The chemical problem here is how to cover a patch of mostly β-strand surface where aliphatic and aromatic side chains sit right beside arginines, which are costly to bury without polar partners. The patch belongs to a PDZ domain-containing protein from an Acidobacteriota bacterium, and the binder is an antibody Fv.

Target: MFHNLSRTIVVAALLAGAAAVHADDPKCSASARECEQRIRQMLSGRRFLGVTIEEQRPGGLVVKAITAKSPAERYGLKEGDRLIALNGRSLTQASAKEFKQILAGARADGKLWLIIWRRGAYRRVDAQLEPYTKEQIDKIIAAHLAESHTTTAGAQ

Starting Fv: VH: EVQLVQSGAEVKKPGESLKISCQAFGYTYTDYWSEWIRQMPGQGLEWIGLINAKLEFINYNENFKGQATLSADKSSSTAYLQWSSLKASDTAMYFCARGSGKSEGSGLLDYWGQGTMVTVSS VL: DVVMTQTPLSLPVTPGEPASISCTSGQSSVDEDEDTHLHWYLQKPGQSPKLLIYKLSNRFSGVPDRFSGSGSGTDFTLKISRVEAEDVGVYFCSQLHPVLLTFGQGTKLEIK

Predicted complex (target, then binder):
Amino acid sequence: MFHNLSRTIVVAALLAGAAAVHADDPKCSASARECEQRIRQMLSGRRFLGVTIEEQRPGGLVVKAITAKSPAERYGLKEGDRLIALNGRSLTQASAKEFKQILAGARADGKLWLIIWRRGAYRRVDAQLEPYTKEQIDKIIAAHLAESHTTTAGAQ
Amino acid sequence: EVQLVQSGAEVKKPGESLKISCQAFGYTYTDYWSEWIRQMPGQGLEWIGLINAKLEFINYNENFKGQATLSADKSSSTAYLQWSSLKASDTAMYFCARGSGKSEGSGLLDYWGQGTMVTVSS
Amino acid sequence: DVVMTQTPLSLPVTPGEPASISCTSGQSSVDEDEDTHLHWYLQKPGQSPKLLIYKLSNRFSGVPDRFSGSGSGTDFTLKISRVEAEDVGVYFCSQLHPVLLTFGQGTKLEIK
């Protein structure tokens, strides 16, 4: 599937790497087998949080979705949370790119502490990045193949 | 009895720095936000920022980032505002206030310090 | 940008008469719990501001019942049923947004 053309979507900041392999092309030019292998290699050893973030105008980051069975869900992030700070670094004017950079810098032990805005108050959420499971990687691959390697228009 | 006591008035020259204090009494300091507001002569109120020592969190009004620095000392229940490289236009009354930090949110300023007048002139 | 606009900016009043101050927000202050985070402060001459009305219509401790707050959406009003000499000062409305606390410009209430 093409990304949302009206907004920058950082799917778990962690999946931007997988999507970046095909950022300029509407379809993957490699075979399905080759794309599967590239995605597995890219995600191997990586850790994730499991949030979909939307950039707000004039600035700021809001949680648009929580990936089921992800660290984000387990540690209590919720749709609608405004991200205010991560490990002491302000996010109030941050881009999605800056958020990814701060997450990447936290990868050594994977521990995160977030300040969010929810229901009129600042709240602290302590979380941990976790490796992808095989099931999660398989789901990501299946979604990519369904969107990028479909050859027949109108086949539903 | 809730009370916020600020350090005394200061006269400064352009380019100097400022550090003013706000000591809290009559409540559990870490349960509440410390917020800072300034008021230039004859003008309204400008929110500078807030700090919560328990959450280890500081947030600033974008207009004052790079100028203002907030800190707190939990053991003395004292908040500090530092201001670098003062200009004559920083002449103002500086207030600390207690912000609601629980179910009320941080934007309800229920008790205020007496203010610290800072005059910046050559 | 959230802009709080107060009217009037100057309010001369005869003692014993009512007074009304308006505050207009560019954005609603109702949160997920449907509380309106609109507050009023009074700064008497030479003093710090003091909380007067919180969350639209609740009087803070010690505030006389001649003060009342009301409004909805983006339009809010502070009323004084009968102005007394001790009511002189500057009245500010304030609104909380996720990363910013903003104040209206202030309304200076004076005795004629």
């Amino acid at each position: 599937m093409f990304h949302n053309l009206s907004r920058t979507i950082v799917v778990a900041a962690l999946l931007a790497g997988a999507a970046a392999v095909h950022a300029d092309d509407p379809k993957c030019s490699a075979s399905a087998r080759e794309c599967e292998q590239r995605i597995r290699q890219m995600l191997s050893g990586r850790r994730f949080l499991g949030v979909t973030i939307e950039e707000q105008r004039p600035g700021g980051l809001v949680v648009k979705a929580i990936t089921a069975k992800s660290p984000a869900e387990r540690y209590g992030l919720k749709e609608g949370d405004r991200l205010i700070a991560l490990n002491g670094r302000s996010l109030t004017q941050a881009s999605a790119k800056e958020f990814k950079q701060i997450l990447a810098g936290a990868r050594a032990d994977g521990k995160l502490w977030l300040i969010i805005w929810r229901r009129g108050a600042y709240r602290r959420v302590d979380a941990q990045l976790e490796p992808y499971t095989k099931e999660q990687i398989d789901k990501i691959i299946a979604a990519h193949l369904a969107e990028s390697h479909t050859t027949t228009a109108g086949a539903q | 009895e809730v009370q916020l006591v600020q350090s005394g008035a200061e006269v400064k020259k352009p380019g100097e720095s400022l550090k003013i204090s706000c000591q809290a009494f009559g409540y559990t300091y870490t349960d509440y936000w410390s917020e800072w507001i300034r008021q230039m002569p004859g003008q309204g109120l400008e929110w500078i920022g807030l700090i919560n020592a328990k959450l280890e969190f500081i947030n600033y009004n974008e207009n004052f980032k790079g100028q203002a620095t907030l800190s707190a000392d939990k053991s003395s229940s004292t908040a500090y505002l530092q201001w670098s490289s003062l200009k004559a236009s920083d002449t103002a009354m500086y207030f600390c206030a207690r912000g609601s930090g629980k179910s009320e949110g941080s934007g309800l300023l229920d008790y205020w310090g007496q203010g610290t007048m800072v005059t910046v002139s050559s | 940008d959230v802009v709080m606009t107060q009217t009037p900016l100057s309010l001369p009043v005869t003692p014993g008469e009512p007074a009304s101050i308006s505050c207009t927000s560019g954005q609603s202050s109702v949160d997920e719990d449907e509380d309106t985070h609109l507050h009023w402060y009074l700064q008497k001459p030479g003093q710090s501001p003091k909380l007067l009305i919180y969350k639209l219509s609740n009087r803070f401790s010690g505030v006389p019942d001649r003060f009342s707050g009301s409004g909805s959406g983006t339009d809010f009003t502070l009323k004084i049923s009968r102005v007394e000499a001790e009511d002189v000062g500057v009245y500010f409305c304030s609104q909380l947004h996720p990363v910013l606390l903003t104040f209206g410009q202030g309304t200076k209430l004076e005795i004629k």

Every structure and binding effect below comes from computational prediction, with nothing measured. Numbering runs sequentially along each chain, with no antibody scheme. Binder residues are labelled heavy or light, and all others are the target's.

The first mutant changes heavy Phe57 to Leu in CDR-H2 and heavy Ser106 to Thr in CDR-H3. The starting Fv has no reliable placement, so neither old residue has contacts to report. Here's my read on the pair: probably a loss in predicted affinity. The mutant can't be placed either, leaving no structural explanation, and the starting Fv remains the current lead.

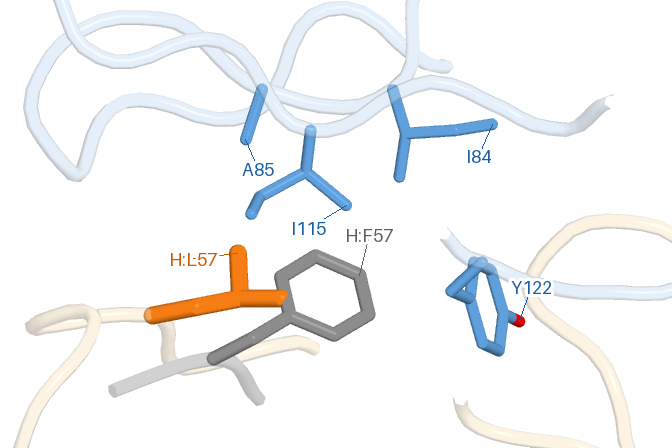
Heavy Phe57 to Leu near Ile84, Ala85, Ile115 and Tyr122, with the old side chain gray, the new one orange and target residues blue. In every panel, a dashed line is a polar contact in that particular model; some don't hold up in repeat predictions, and the text doesn't count them.

Next come light His37 to Tyr in CDR-L1 and light Leu96 to Pro in CDR-L3, again without known prior contacts. The modelled complex is likely tighter, and this becomes the current lead. A defined pose appears: light Tyr37 lies against Arg119 and Gly120 and hydrogen-bonds to the Arg119 backbone, while light Pro96 meets Trp117. Anchoring the target loop or stiffening CDR-L3 could each help.

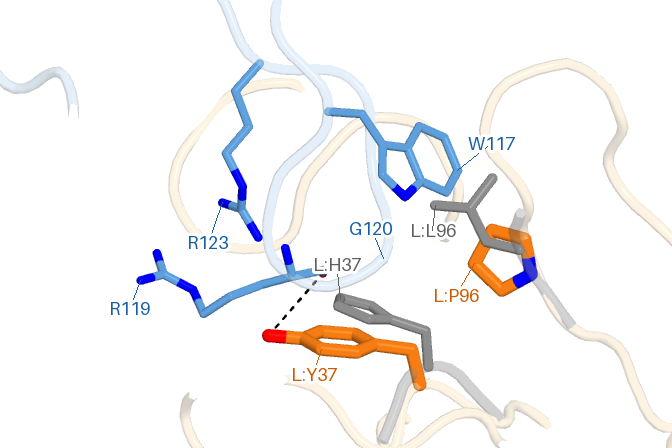
Light His37 to Tyr and light Leu96 to Pro near Trp117, Arg119 and Gly120, with the old binder overlaid on the new pose.

Light Asp35, which has no consistent contact, goes to Phe, and light Pro96, on Trp117, goes to Asn. This is predicted to weaken binding, so both are dropped. The pose becomes uncertain, perhaps because proline's rigidity is lost, though the added phenylalanine could also be responsible.

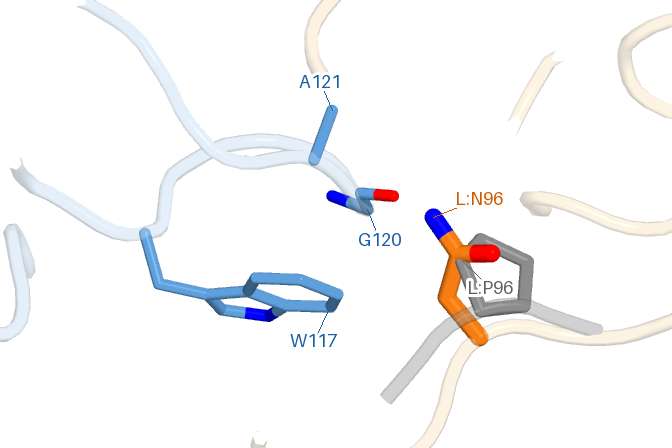
Light Pro96 to Asn, overlaid on the earlier pose near Trp117, Gly120 and Ala121.

Heavy Leu55, touching Ile115 and Arg124, becomes Asp. Light Pro98, which rests on Arg82 and Trp117 and bonds through its backbone to Tyr122, becomes Ile. For this mutant, computed binding probably persists unchanged, and the current lead stays. Heavy Asp55 keeps Ile115, while light Ile98 keeps Trp117 and the backbone bond. New contacts elsewhere, including heavy Trp33 on Arg123, may offset those lost.

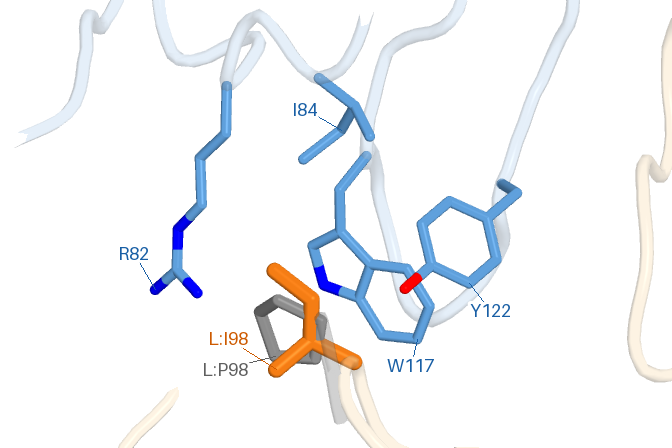
Light Pro98 to Ile beside Arg82, Trp117 and Tyr122.

Now take heavy Gly105 to Tyr with light His97 to Thr. The glycine grazes Ala121, Tyr122 and Arg123, and the histidine just brushes Trp117. Here's what the pair does: it lowers predicted affinity, and is discarded. No dependable pose emerges, but I suspect there is too little room for a ring at the glycine's position.

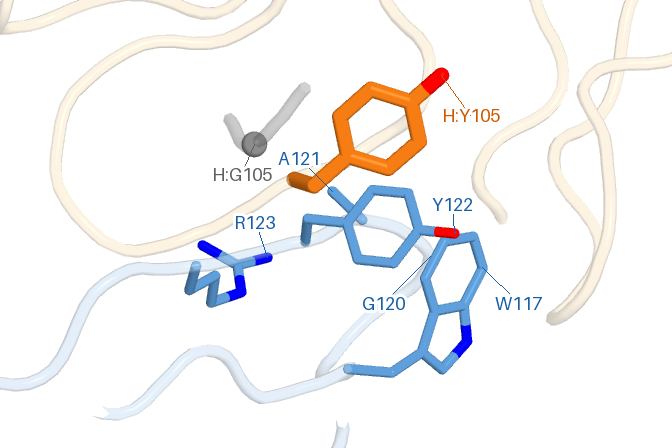
Heavy Gly105 to Tyr, overlaid on the earlier pose near Ala121, Tyr122 and Arg123.

Heavy Asn52, with no regular partner, goes to Asp, and heavy Phe57, on Ile84, Ala85 and Ile115, goes to Trp. Introducing both is expected to keep affinity about the same, so neither is retained. Heavy Asp52 forms a salt bridge with Arg124, and heavy Trp57 trades Ala85 for Tyr122. Hydrogen bonds from heavy Asn59 to Tyr122 and light Tyr37 to Arg119 disappear, possibly cancelling the gains.

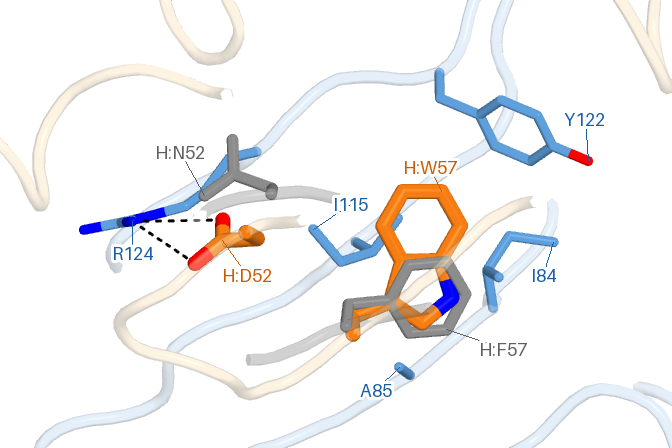
Heavy Phe57 to Trp and heavy Asn52 to Asp near Ile84, Ile115, Tyr122 and Arg124.

Heavy Gly105 to Tyr returns, at the spot skimming Ala121 through Arg123, alongside light Tyr37 to Ser, which removes the ring lying on Arg119 and Gly120. My read: probably a loss in modelled affinity, so the current lead holds. The placement is again unresolved. Both mutants carrying heavy Tyr105 suffer, which supports crowding without proving it.

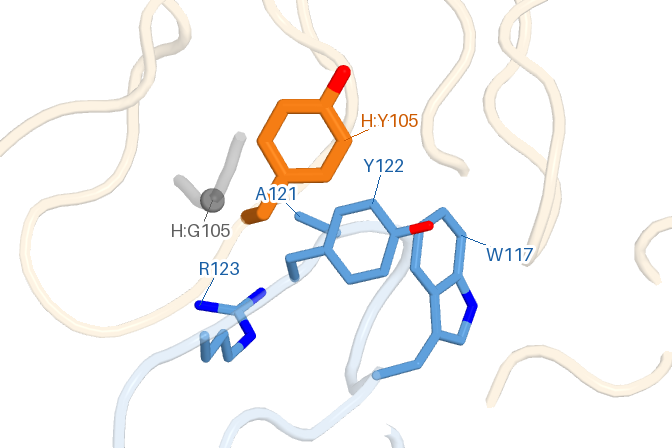
Heavy Gly105 to Tyr, superimposed on the earlier pose beside Trp117, Ala121, Tyr122 and Arg123.

Heavy Leu50, which sits against Tyr122, becomes Arg, and heavy Ser103, without a stable contact, becomes Gly. The predicted complex is likely looser than with the current lead, and the mutant is set aside. With no trustworthy pose, I can only suggest a buried positive charge or a floppier CDR-H3.

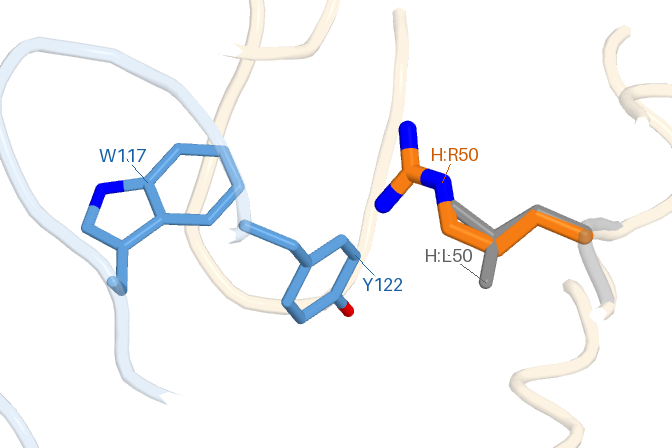
Heavy Leu50 to Arg, overlaid on the earlier pose near Trp117 and Tyr122.

Another mutant pairs heavy Leu50 to Phe, at that Tyr122 contact, with light Pro98 to Glu, where proline meets Arg82, Trp117 and Tyr122. This is predicted to weaken binding greatly, and neither is kept. The contacts can't be established. The ring may crowd Tyr122, and a carboxylate may be poorly solvated against Trp117 despite the nearby arginine.

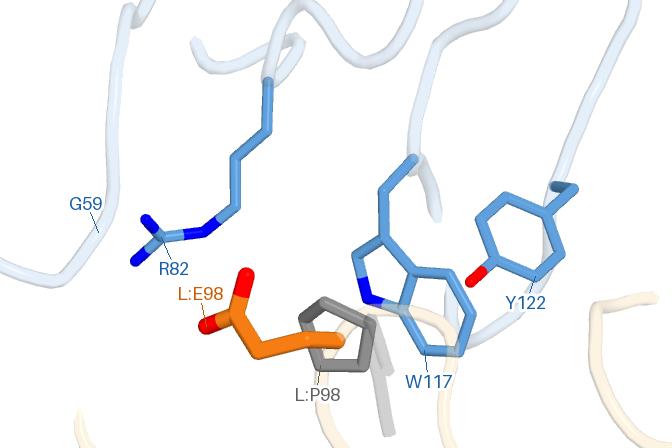
Light Pro98 to Glu, overlaid on the earlier pose near Arg82, Trp117 and Tyr122.

Heavy Leu50 to Phe, beside Tyr122, is then combined with reverting light Tyr37 to His at the Arg119 and Gly120 contact. Computed binding probably deteriorates, leaving the current lead in place. The pose is unclear, as in every design with light His37. Histidine may miss the backbone hydrogen bond, but the heavy-chain mutation is equally suspect.

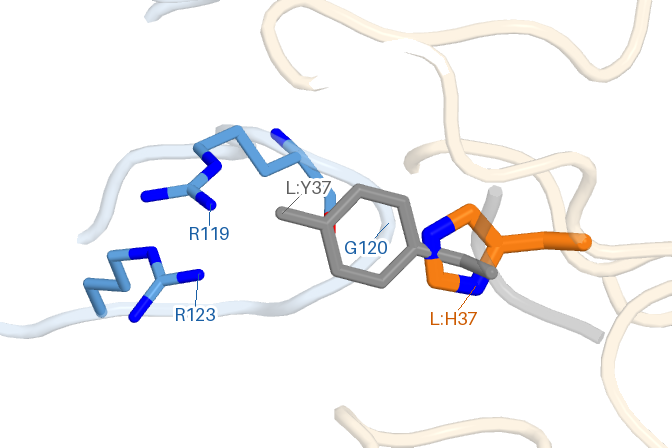
Light Tyr37 to His near Arg119, Gly120 and Arg123.

Heavy Ser106, which touches Tyr122 and hydrogen-bonds to its backbone, goes to Leu, as does light Pro98, on Arg82 and Trp117. Here's what that does: it lowers expected affinity, so both are dropped. No clear pose survives. Since the similar light Ile98 is tolerated, losing the serine hydroxyl seems the likelier cause.

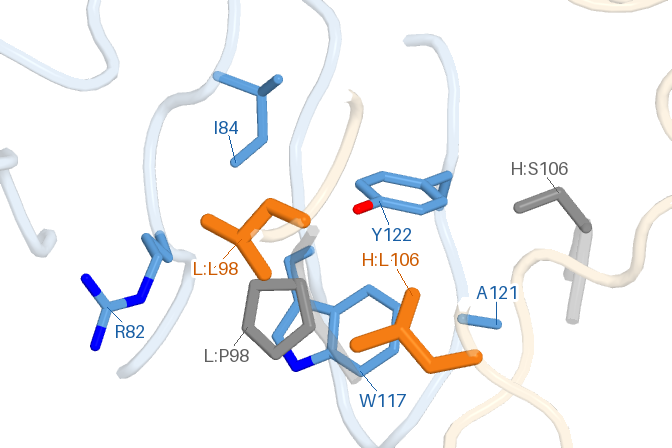
Light Pro98 to Leu and heavy Ser106 to Leu near Arg82, Trp117 and Tyr122.

Heavy Leu55, on Ile115 and Arg124, becomes Val, while light Tyr37, on Arg119 and Gly120, becomes Ser. Introducing these keeps predicted affinity roughly level, and the current lead stays. Heavy Val55 adds Trp113, and light Ser37 loses the packing but preserves the Arg119 backbone bond. The ring appears dispensable here, which casts more suspicion on heavy Tyr105 in the earlier pairing.

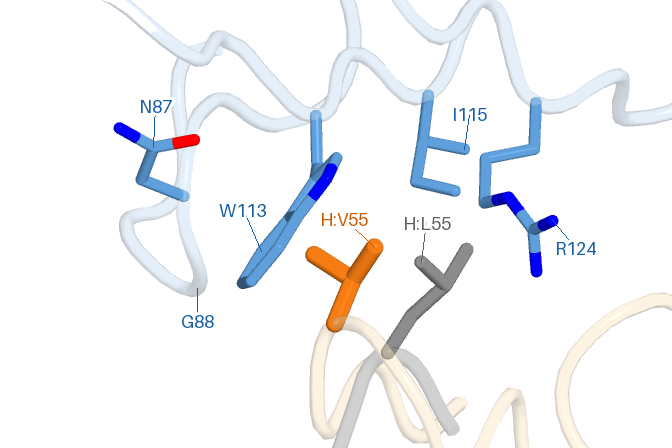
Heavy Leu55 to Val near Trp113, Ile115 and Arg124.

Next are heavy Leu55 to Thr, at the Ile115 and Arg124 contact, and heavy Phe57 to Trp, over Ile84, Ala85 and Ile115. The modelled complex is likely much tighter, making this the current lead. Heavy Trp57 keeps those partners and adds Trp113 and Tyr122, while heavy Thr55 touches Trp113 and Arg124. Heavy Thr30 and heavy Lys54 also reach Arg124, and heavy Trp33 reaches Arg123, although light Pro96 leaves Trp117. The same tryptophan gives no net gain alongside heavy Asp52, so a smaller neighbour may be what lets the indole settle.

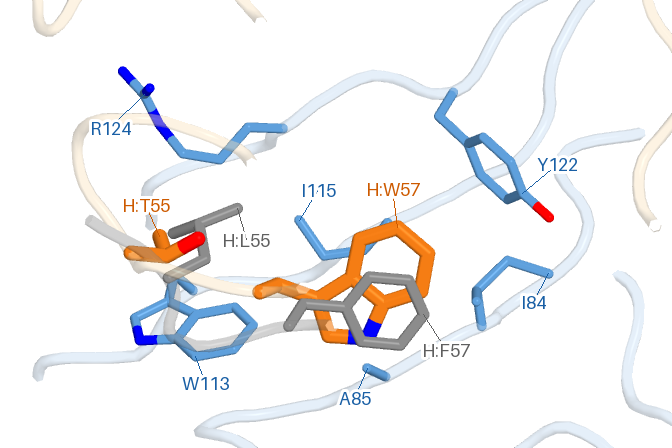
Heavy Phe57 to Trp and heavy Leu55 to Thr near Ile84, Ala85, Trp113, Ile115, Tyr122 and Arg124.

Heavy Lys54, lying against the likewise positive Arg124, goes to Glu. Heavy Ser103, now bonded through its backbone to Arg123, goes to Asp. This is predicted to strengthen binding, and both join the current lead. Each new residue keeps its predecessor's contact, while heavy Leu50 loses Tyr122. No salt bridge appears, so I infer relief of repulsion and a better overall charge match.

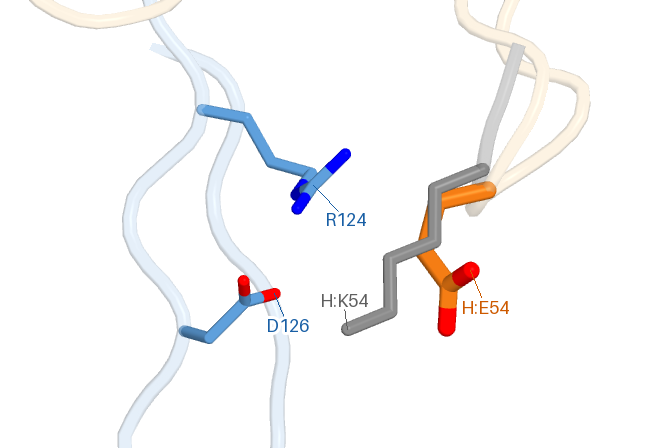
Heavy Lys54 to Glu near Arg124 and Asp126.

Heavy Trp33, spanning Ile115, Tyr122 and Arg123 from CDR-H1, becomes Phe, and heavy Asn52, now hydrogen-bonded to Arg124, becomes Asp. Modelled binding probably deteriorates, so neither is kept. Heavy Phe33 retains those partners, and heavy Asp52 touches Ile115 and forms a salt bridge with Arg124, which also pairs with heavy Asp31. However, heavy Thr55 loses Arg124 and heavy Trp57 loses Trp113. The smaller ring and disturbed packing may outweigh the new ion pairs.

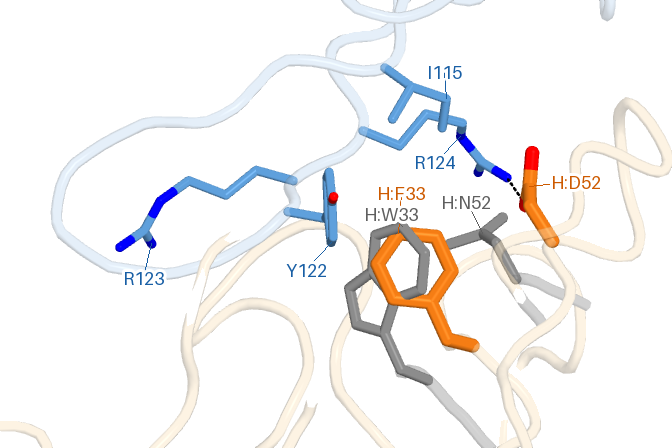
Heavy Trp33 to Phe and heavy Asn52 to Asp near Ile115, Tyr122, Arg123 and Arg124.

The best design overall carries light Tyr37 and light Pro96, plus heavy Glu54, heavy Thr55, heavy Trp57 and heavy Asp103. It is predicted to bind far better than the start, with moderate confidence in its interface.

Final Fv: VH: EVQLVQSGAEVKKPGESLKISCQAFGYTYTDYWSEWIRQMPGQGLEWIGLINAETEWINYNENFKGQATLSADKSSSTAYLQWSSLKASDTAMYFCARGSGKDEGSGLLDYWGQGTMVTVSS VL: DVVMTQTPLSLPVTPGEPASISCTSGQSSVDEDEDTYLHWYLQKPGQSPKLLIYKLSNRFSGVPDRFSGSGSGTDFTLKISRVEAEDVGVYFCSQPHPVLLTFGQGTKLEIK

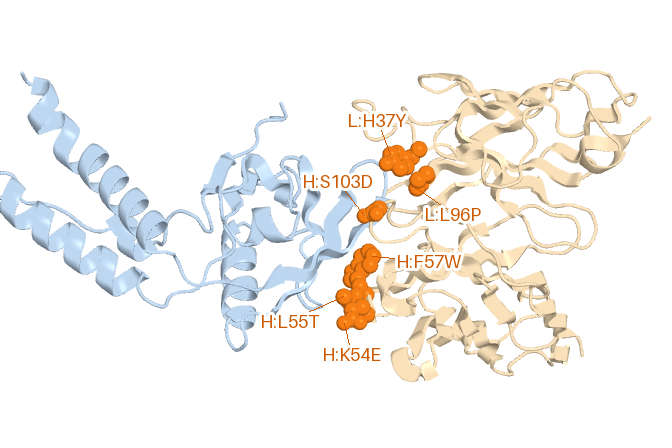
The whole final complex, with the target pale blue, the binder pale orange and side chains that differ from the start as orange spheres.

For this target, the predictions favor large aromatics over the strands: heavy Trp57 across Ile84, Ala85, Trp113, Ile115 and Tyr122, with compact heavy Thr55 beside it, and heavy Trp33 on Ile115, Tyr122 and Arg123. Around them they favor neutral hydrogen-bonding groups, namely heavy Asn52 for Arg124, heavy Asn59 and heavy Ser106 for Tyr122, and a hydroxyl at light position 37 for the Arg119 backbone. Nonpolar light Pro98 covers Trp117, and acidic residues at heavy positions 54 and 103 suit the neighbouring arginines.

Because the mutations come in pairs, individual blame is tentative. Still, the predictions argue against bulk at heavy Gly105 or heavy Ser106, Arg or Phe at heavy Leu50, smaller side chains in place of the heavy-chain aromatics, a carboxylate against Trp117, and a positive charge beside Arg124. They also give no reason to chase a salt bridge that costs existing packing or hydrogen bonds.